The target is a Peptidase M15A C-terminal domain-containing protein from unclassified Caudoviricetes.

Target sequence: MKHNAWFDDTPGKDVKLRCSCGCGATITDDRLILLITCARLHFRQPVTVTSGYRCEAYNKKAGGASKSQHLMGGAIDFQVKGVTPDEVQKWFIANFPKVTVGRGKTFTHIDLRKDRIVFDY

Starting minibinder: DEELEELFDDLEDLMEVMKRNGHSDEDFDELADAFVNLVYARIQSESDDDEDEEERRRRYRRIRRRVKRILRRFRRRNR

Computed backbone of the complex, before any changes:
Amino acid sequence: MKHNAWFDDTPGKDVKLRCSCGCGATITDDRLILLITCARLHFRQPVTVTSGYRCEAYNKKAGGASKSQHLMGGAIDFQVKGVTPDEVQKWFIANFPKVTVGRGKTFTHIDLRKDRIVFDY
Amino acid sequence: DEELEELFDDLEDLMEVMKRNGHSDEDFDELADAFVNLVYARIQSESDDDEDEEERRRRYRRIRRRVKRILRRFRRRNR
Repeated sequence: MKHNAWFDDTPGKDVKLRCSCGCGATITDDRLILLITCARLHFRQPVTVTSGYRCEAYNKKAGGASKSQHLMGGAIDFQVKGVTPDEVQKWFIANFPKVTVGRGKTFTHIDLRKDRIVFDY
Repeated sequence: DEELEELFDDLEDLMEVMKRNGHSDEDFDELADAFVNLVYARIQSESDDDEDEEERRRRYRRIRRRVKRILRRFRRRNR
């Protein structure tokens, strides 16, 4: 599906929103696309999705938690070119009180779990 | 259609964030276009039944009109 000019998970295009195992499954929450689109507009830099949907088999292989939000298509890990993960994380924390933020050293994790938290990897 | 109402609420919240961050009219337009594209894709994936095509077109028109009303609240006018 082509979400907009920057994020296109149509088969044969950007596969990072889809599970990295090649099963073809992709994210299921449109609000996540809107959030990384906001980040793209705010930072004026390319946003690179590093992980979207993870099927159970791939999540286990990748060392992810058994209750990972990526398993349900409800999470995105991403980077912003030329902007530190710390700056991206602080911006999300300050501006989106309902968005869970995972603070990676090299990436930012967002998800929309019911009770928002901020956590470190 | 409670899910769609939640998406419109989310659009307004996102635009408020952009307003607080000093974004331009072009940025609001870009977010609105992204929103419309996501909603159209969602509606299309729910059914591809040709018998419902006219109803889908009416729904698309309502969605675009509502997005334009939201945009008018955030865009600067008379420039």

Every structure and binding effect described here comes from computation, not measurement.

What does p.Glu30Met do in the binder's second helix, where the glutamate lies against target Leu41?

Prediction: The effect is neutral, and the starting design remains the parent sequence. Methionine keeps that contact and reaches target Trp6, which brings no clear benefit.

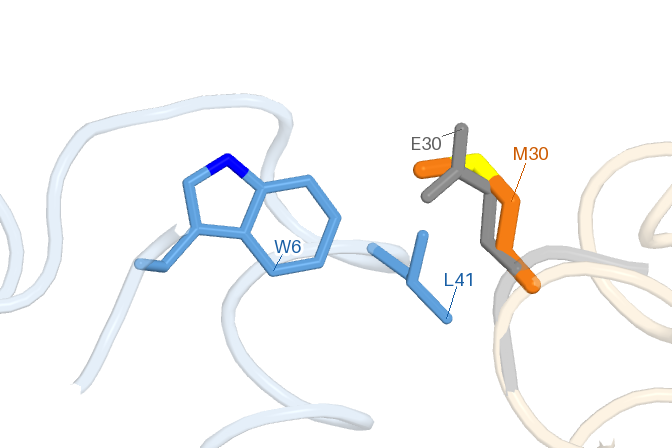
Replacement p.Glu30Met beside target Trp6 and Leu41, with the old side chain gray, the new one orange and target residues blue. Each close-up shows one of several predicted models, with close polar atoms joined by dashes; the text counts only contacts that most of the models share.

What follows from p.Phe35Pro, which replaces a second-helix ring resting on target Leu34?

Prediction: The effect is strongly negative, and the binder cannot be placed reliably. Proline probably distorts the helix as well as removing a hydrophobic contact.

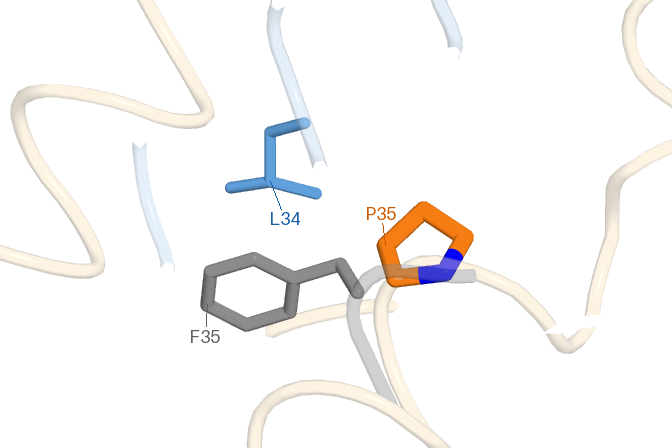
Replacement p.Phe35Pro near target Leu34, overlaid on the parent's pose.

Binder Leu14, in the first helix, touches target Leu34, Cys38 and Phe96, while binder His23, in a loop, hydrogen-bonds to target His42. How does a candidate with p.Leu14Ala and p.His23Asp fare?

Prediction: The pair has a negative effect and leaves the binding arrangement uncertain. Lost hydrophobic bulk, the new loop charge or both could be responsible.

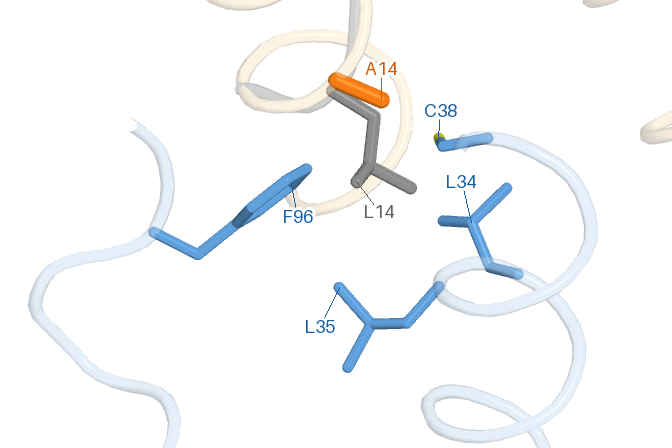
Replacement p.Leu14Ala among target Leu34, Leu35, Cys38 and Phe96.

What if p.Asp27Ser and p.Leu31Arg alter the second helix, where the aspartate forms a salt bridge with target Arg44 and the leucine meets target Leu41?

Prediction: The effect is negative, with no dependable model of the complex. Serine lacks the charge for that bridge, and arginine may sit poorly against a nonpolar surface.

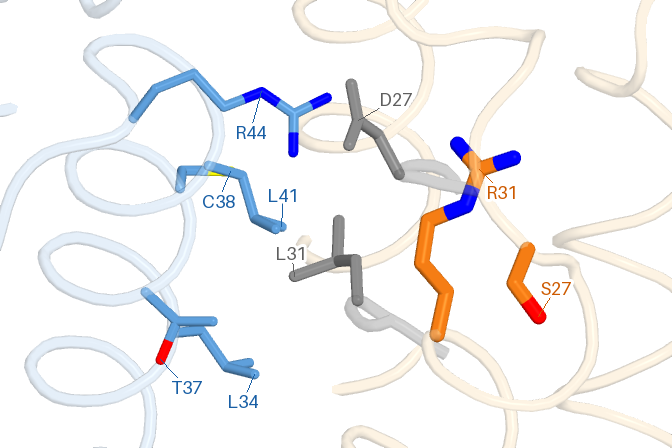
Replacements p.Asp27Ser and p.Leu31Arg, overlaid on the parent's pose, near target Thr37, Leu41 and Arg44.

Farther along that helix, binder Leu38 contacts target His3, Ile33 and Leu34, and binder Ala41 contacts target Met1. What comes of p.Leu38Phe with p.Ala41Gly?

Prediction: Together they are neutral, so the parent sequence stands. Phenylalanine lies against target Asp30 and Leu34, glycine only grazes Met1, and binder His23 and Asp27 pick up target Leu41. Gains and losses may cancel.

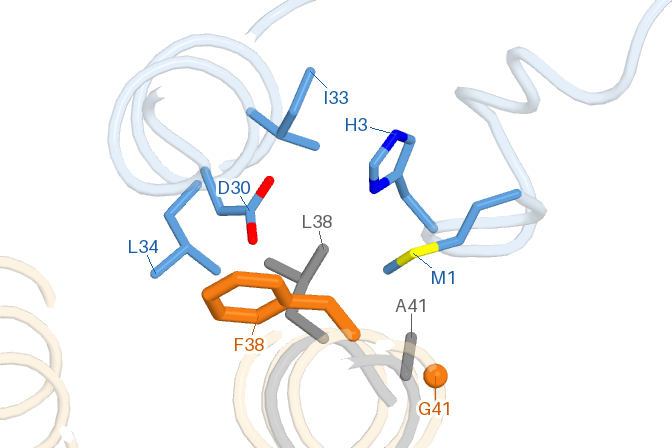
Replacements p.Leu38Phe and p.Ala41Gly with target Met1, His3, Asp30, Ile33 and Leu34.

How does the binder respond to p.Glu30Ile, at the glutamate next to target Leu41?

Prediction: The effect is positive, and this candidate becomes the parent sequence. Isoleucine touches target Trp6 and Leu41. Binder Leu14 also gains target Leu35, and binder His23 and Asp27 gain target Leu41. Methionine at position 30 reaches the same partners without benefit, so isoleucine's compact, branched shape may matter beyond its hydrophobicity.

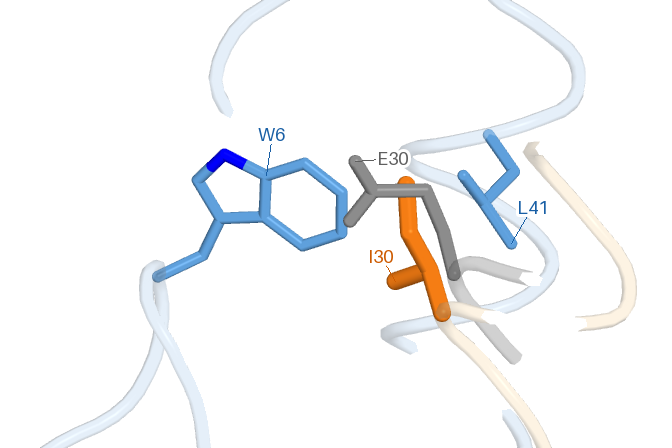
Replacement p.Glu30Ile beside target Trp6 and Leu41.

Binder Leu14 now meets target Leu34, Leu35, Cys38 and Phe96, and binder Ile30 spans target Trp6 and Leu41. What happens with p.Leu14Asn and p.Ile30Ala?

Prediction: A negative effect results. Asparagine retains only Cys38 and alanine only Leu41. Reduced nonpolar packing apparently outweighs a new hydrogen bond from binder Arg20 to the backbone of target Asn95.

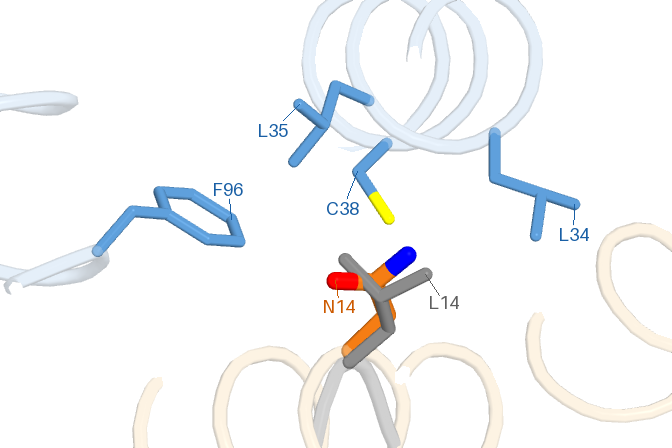
Replacement p.Leu14Asn among target Leu34, Leu35, Cys38 and Phe96.

What about p.Leu14Ala, at that same patch, combined with p.Leu38Gln, where the leucine currently adjoins target His3, Asp30 and Leu34?

Prediction: The combined effect is negative. Both new side chains merely brush the target, and binder Met18 loses target Cys38. Alanine is plausibly too short and glutamine too polar, though their contributions cannot be separated.

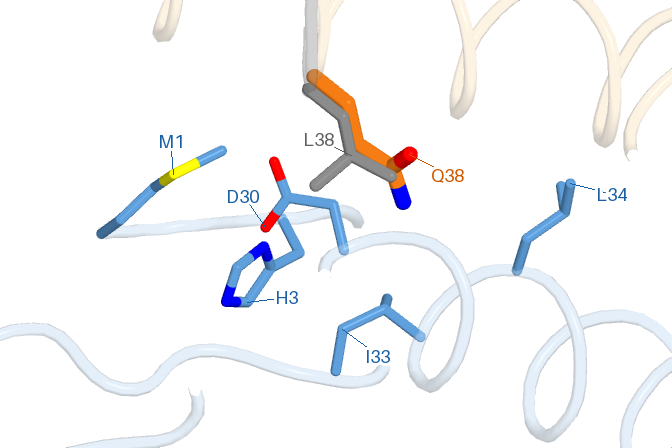
Replacement p.Leu38Gln with target Met1, His3, Asp30, Ile33 and Leu34.

Binder His23 touches target Leu41 and hydrogen-bonds to target His42, while binder Ala34, in the second helix, scarcely reaches target His3, Asn4 and Leu34. What do p.His23Phe and p.Ala34Val bring?

Prediction: Their effect is positive, and both enter the parent sequence. Phenylalanine gives up the hydrogen bond but lies against target Cys38, Leu41 and His42, and valine settles on target Asn4 and Leu34. Among other shifts, binder Asp13 gains a salt bridge to target Lys98, while binder Met18 loses target Cys38 and Leu41. Either replacement could help by filling space with nonpolar atoms.

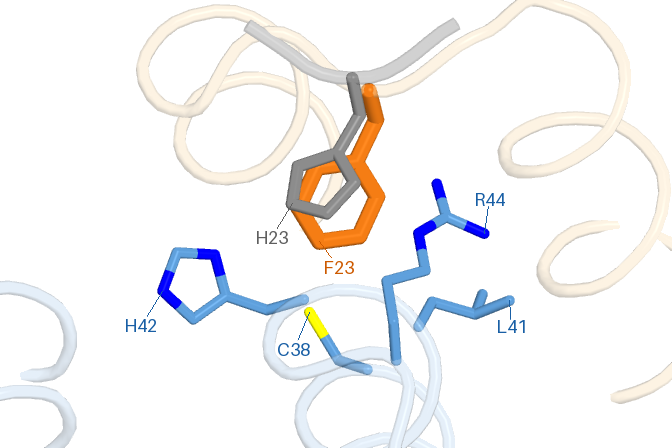
Replacement p.His23Phe near target Cys38, Leu41, His42 and Arg44.

What is the effect of p.Leu14Gly alone, at the leucine facing target Leu34, Cys38 and Phe96?

Prediction: It is strongly negative, and no trustworthy pose emerges. Glycine removes the whole side chain and favors helices poorly, so both packing and fold may suffer.

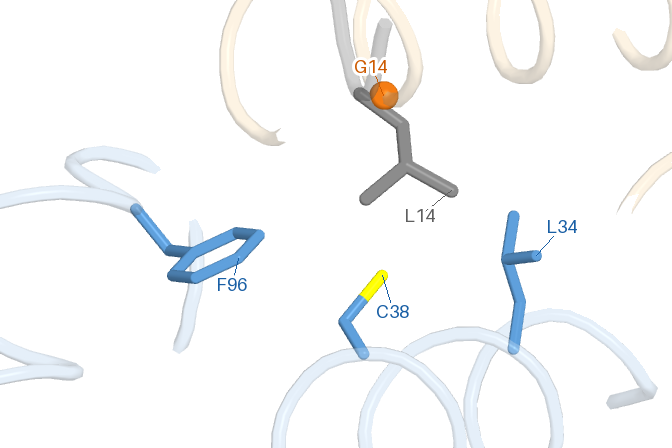
Replacement p.Leu14Gly with target Leu34, Cys38 and Phe96.

In the first helix, binder Asp10 and Asp13 form salt bridges with target Arg31 and Lys98, respectively. Where do p.Asp10Met and p.Asp13Glu lead?

Prediction: The effect is positive, and both are carried forward. Methionine contacts target Arg31, Leu34, Leu35 and Leu112, whereas glutamate has no stable partner. Binder Leu7, Leu14 and Met18 gain contacts, though binder Asn21 loses its hydrogen bond to target Trp91. Broader hydrophobic coverage likely repays the lost bridges, but neither replacement is tested alone.

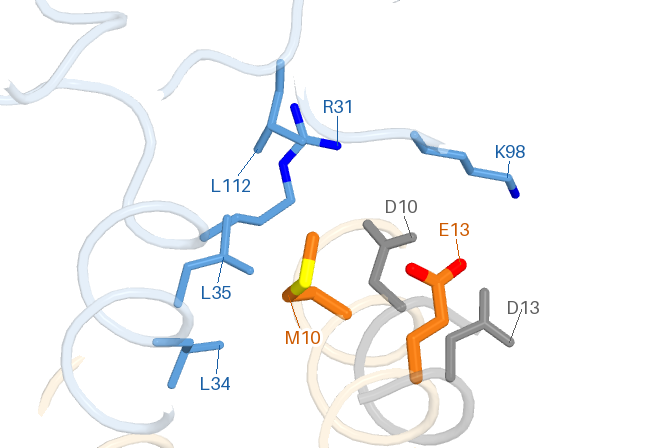
Replacements p.Asp10Met and p.Asp13Glu with target Arg31, Leu34, Leu35, Lys98 and Leu112.

Binder Leu7, in the first helix, rests on target Asp30, Arg31 and Leu34, and binder Leu38 on target Asp30, Ile33 and Leu34. How do p.Leu7Gly and p.Leu38Tyr perform?

Prediction: A large negative effect follows, and the binder's placement is uncertain. Glycine probably costs packing and helix stability. Tyrosine may also fit badly, although an earlier candidate tolerates phenylalanine there.

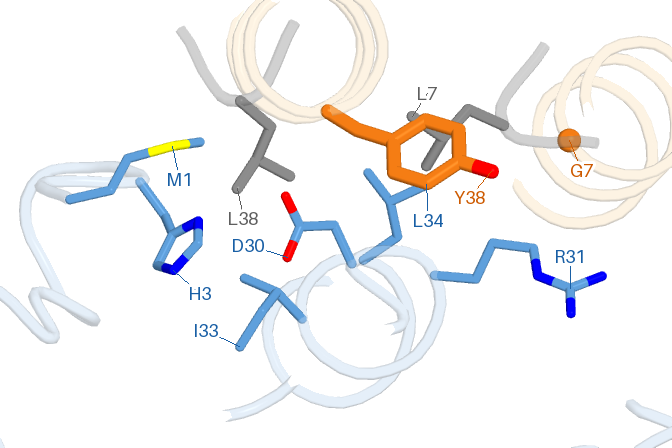
Replacements p.Leu7Gly and p.Leu38Tyr near target Asp30, Arg31, Ile33 and Leu34.

What if that same Leu7 undergoes p.Leu7Gln, alongside p.Glu6Val at a neighbor touching target Arg31?

Prediction: This pairing has a negative effect. Valine keeps the Arg31 contact, but glutamine only skims target Asp30, and binder Met10 loses target Leu34. That pattern suggests, without proving, that losing the leucine is the main cost.

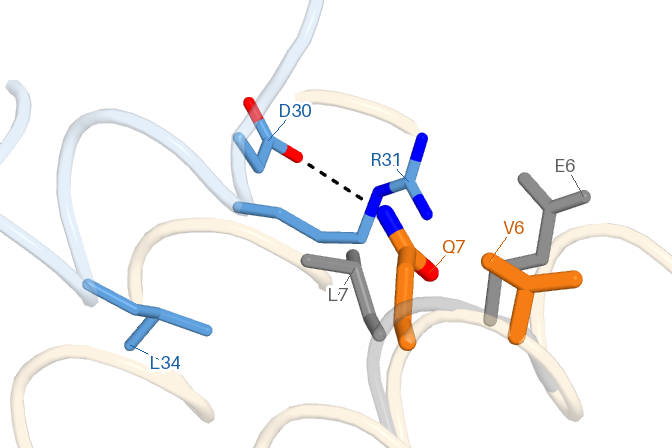
Replacements p.Glu6Val and p.Leu7Gln beside target Asp30, Arg31 and Leu34.

The binder's loop residue Phe23 sits against target Leu41 and His42. What does p.Phe23Trp change?

Prediction: The effect is negative. Tryptophan touches target Cys38 and Leu41 but loses His42. The larger ring may fit less well, though contacts gained by binder Asn21, Leu31 and Ala41 leave the explanation incomplete.

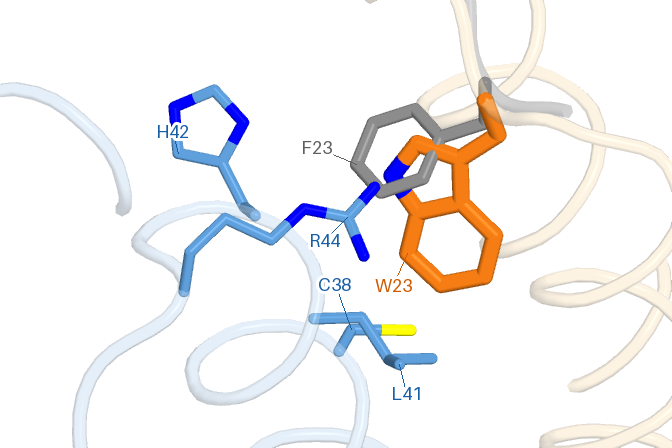
Replacement p.Phe23Trp near target Cys38, Leu41, His42 and Arg44.

Binder Glu13 has no lasting contact with the target. How does the charge reversal p.Glu13Lys play out?

Prediction: Its effect is negative, even though lysine reaches target Phe96 and binder Glu6 gains a salt bridge with target Arg31. The contacts do not explain this. Repulsion from nearby target Lys98 is one possibility.

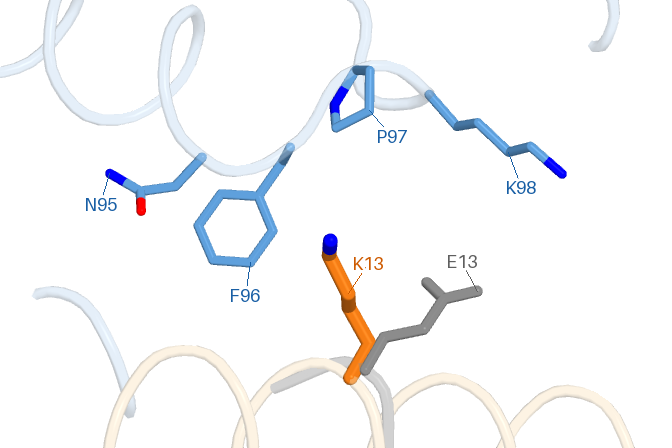
Replacement p.Glu13Lys with target Asn95, Phe96, Pro97 and Lys98.

In the second helix, binder Phe35 leans on target Leu34, and binder Arg42 forms a salt bridge with target Asp30. What results from p.Phe35Glu and p.Arg42Tyr?

Prediction: The effect is strongly negative. Glutamate hardly reaches Leu34, and tyrosine finds no consistent partner. Binder Leu31 and Val34 gain contact with target Leu34, apparently too little to offset losing both the ring and the bridge.

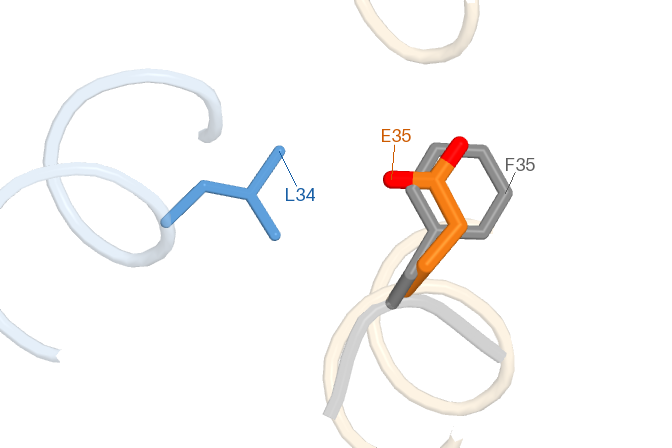
Replacement p.Phe35Glu beside target Leu34.

The best design overall carries p.Asp10Met, p.Asp13Glu, p.His23Phe, p.Glu30Ile and p.Ala34Val. Relative to the start, their predicted effect is strongly positive, and the interface is modelled with confidence.

Final minibinder: DEELEELFDMLEELMEVMKRNGFSDEDFDILADVFVNLVYARIQSESDDDEDEEERRRRYRRIRRRVKRILRRFRRRNR

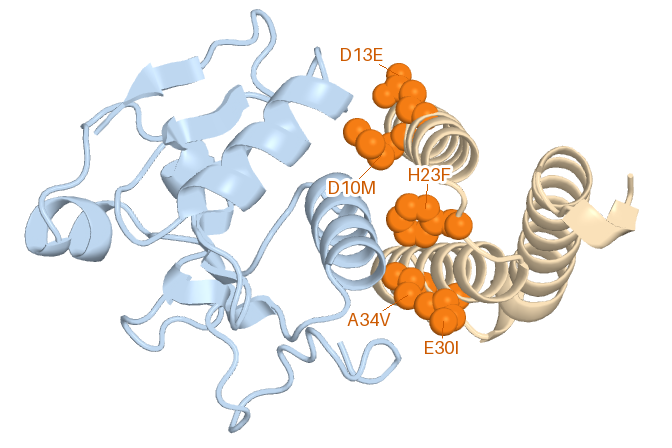
The whole final complex, with the target pale blue, the binder pale orange and side chains that differ from the start as orange spheres.

The predictions favor a binder whose two contacting helices cover the target's Leu34, Leu35, Cys38, Leu41 and Phe96 with hydrophobic side chains. On the binder, Leu7, Met10 and Leu14 supply these from the first helix, and Leu31, Phe35 and Leu38 from the second. Shape appears to count too: isoleucine is preferred to methionine or glutamate at binder position 30, and phenylalanine to tryptophan at 23. Around this core, the model retains salt bridges from binder Asp27 to target Arg44 and from binder Arg42 to target Asp30. Support for binder positions 7, 10, 27, 31, 34, 38 and 42 comes only from paired replacements, so it is less certain.

The predictions disfavor glycine or proline in place of the large helical contact residues, small or polar side chains in the hydrophobic core, and lysine at binder position 13. Extra contacts alone do not ensure better predicted binding.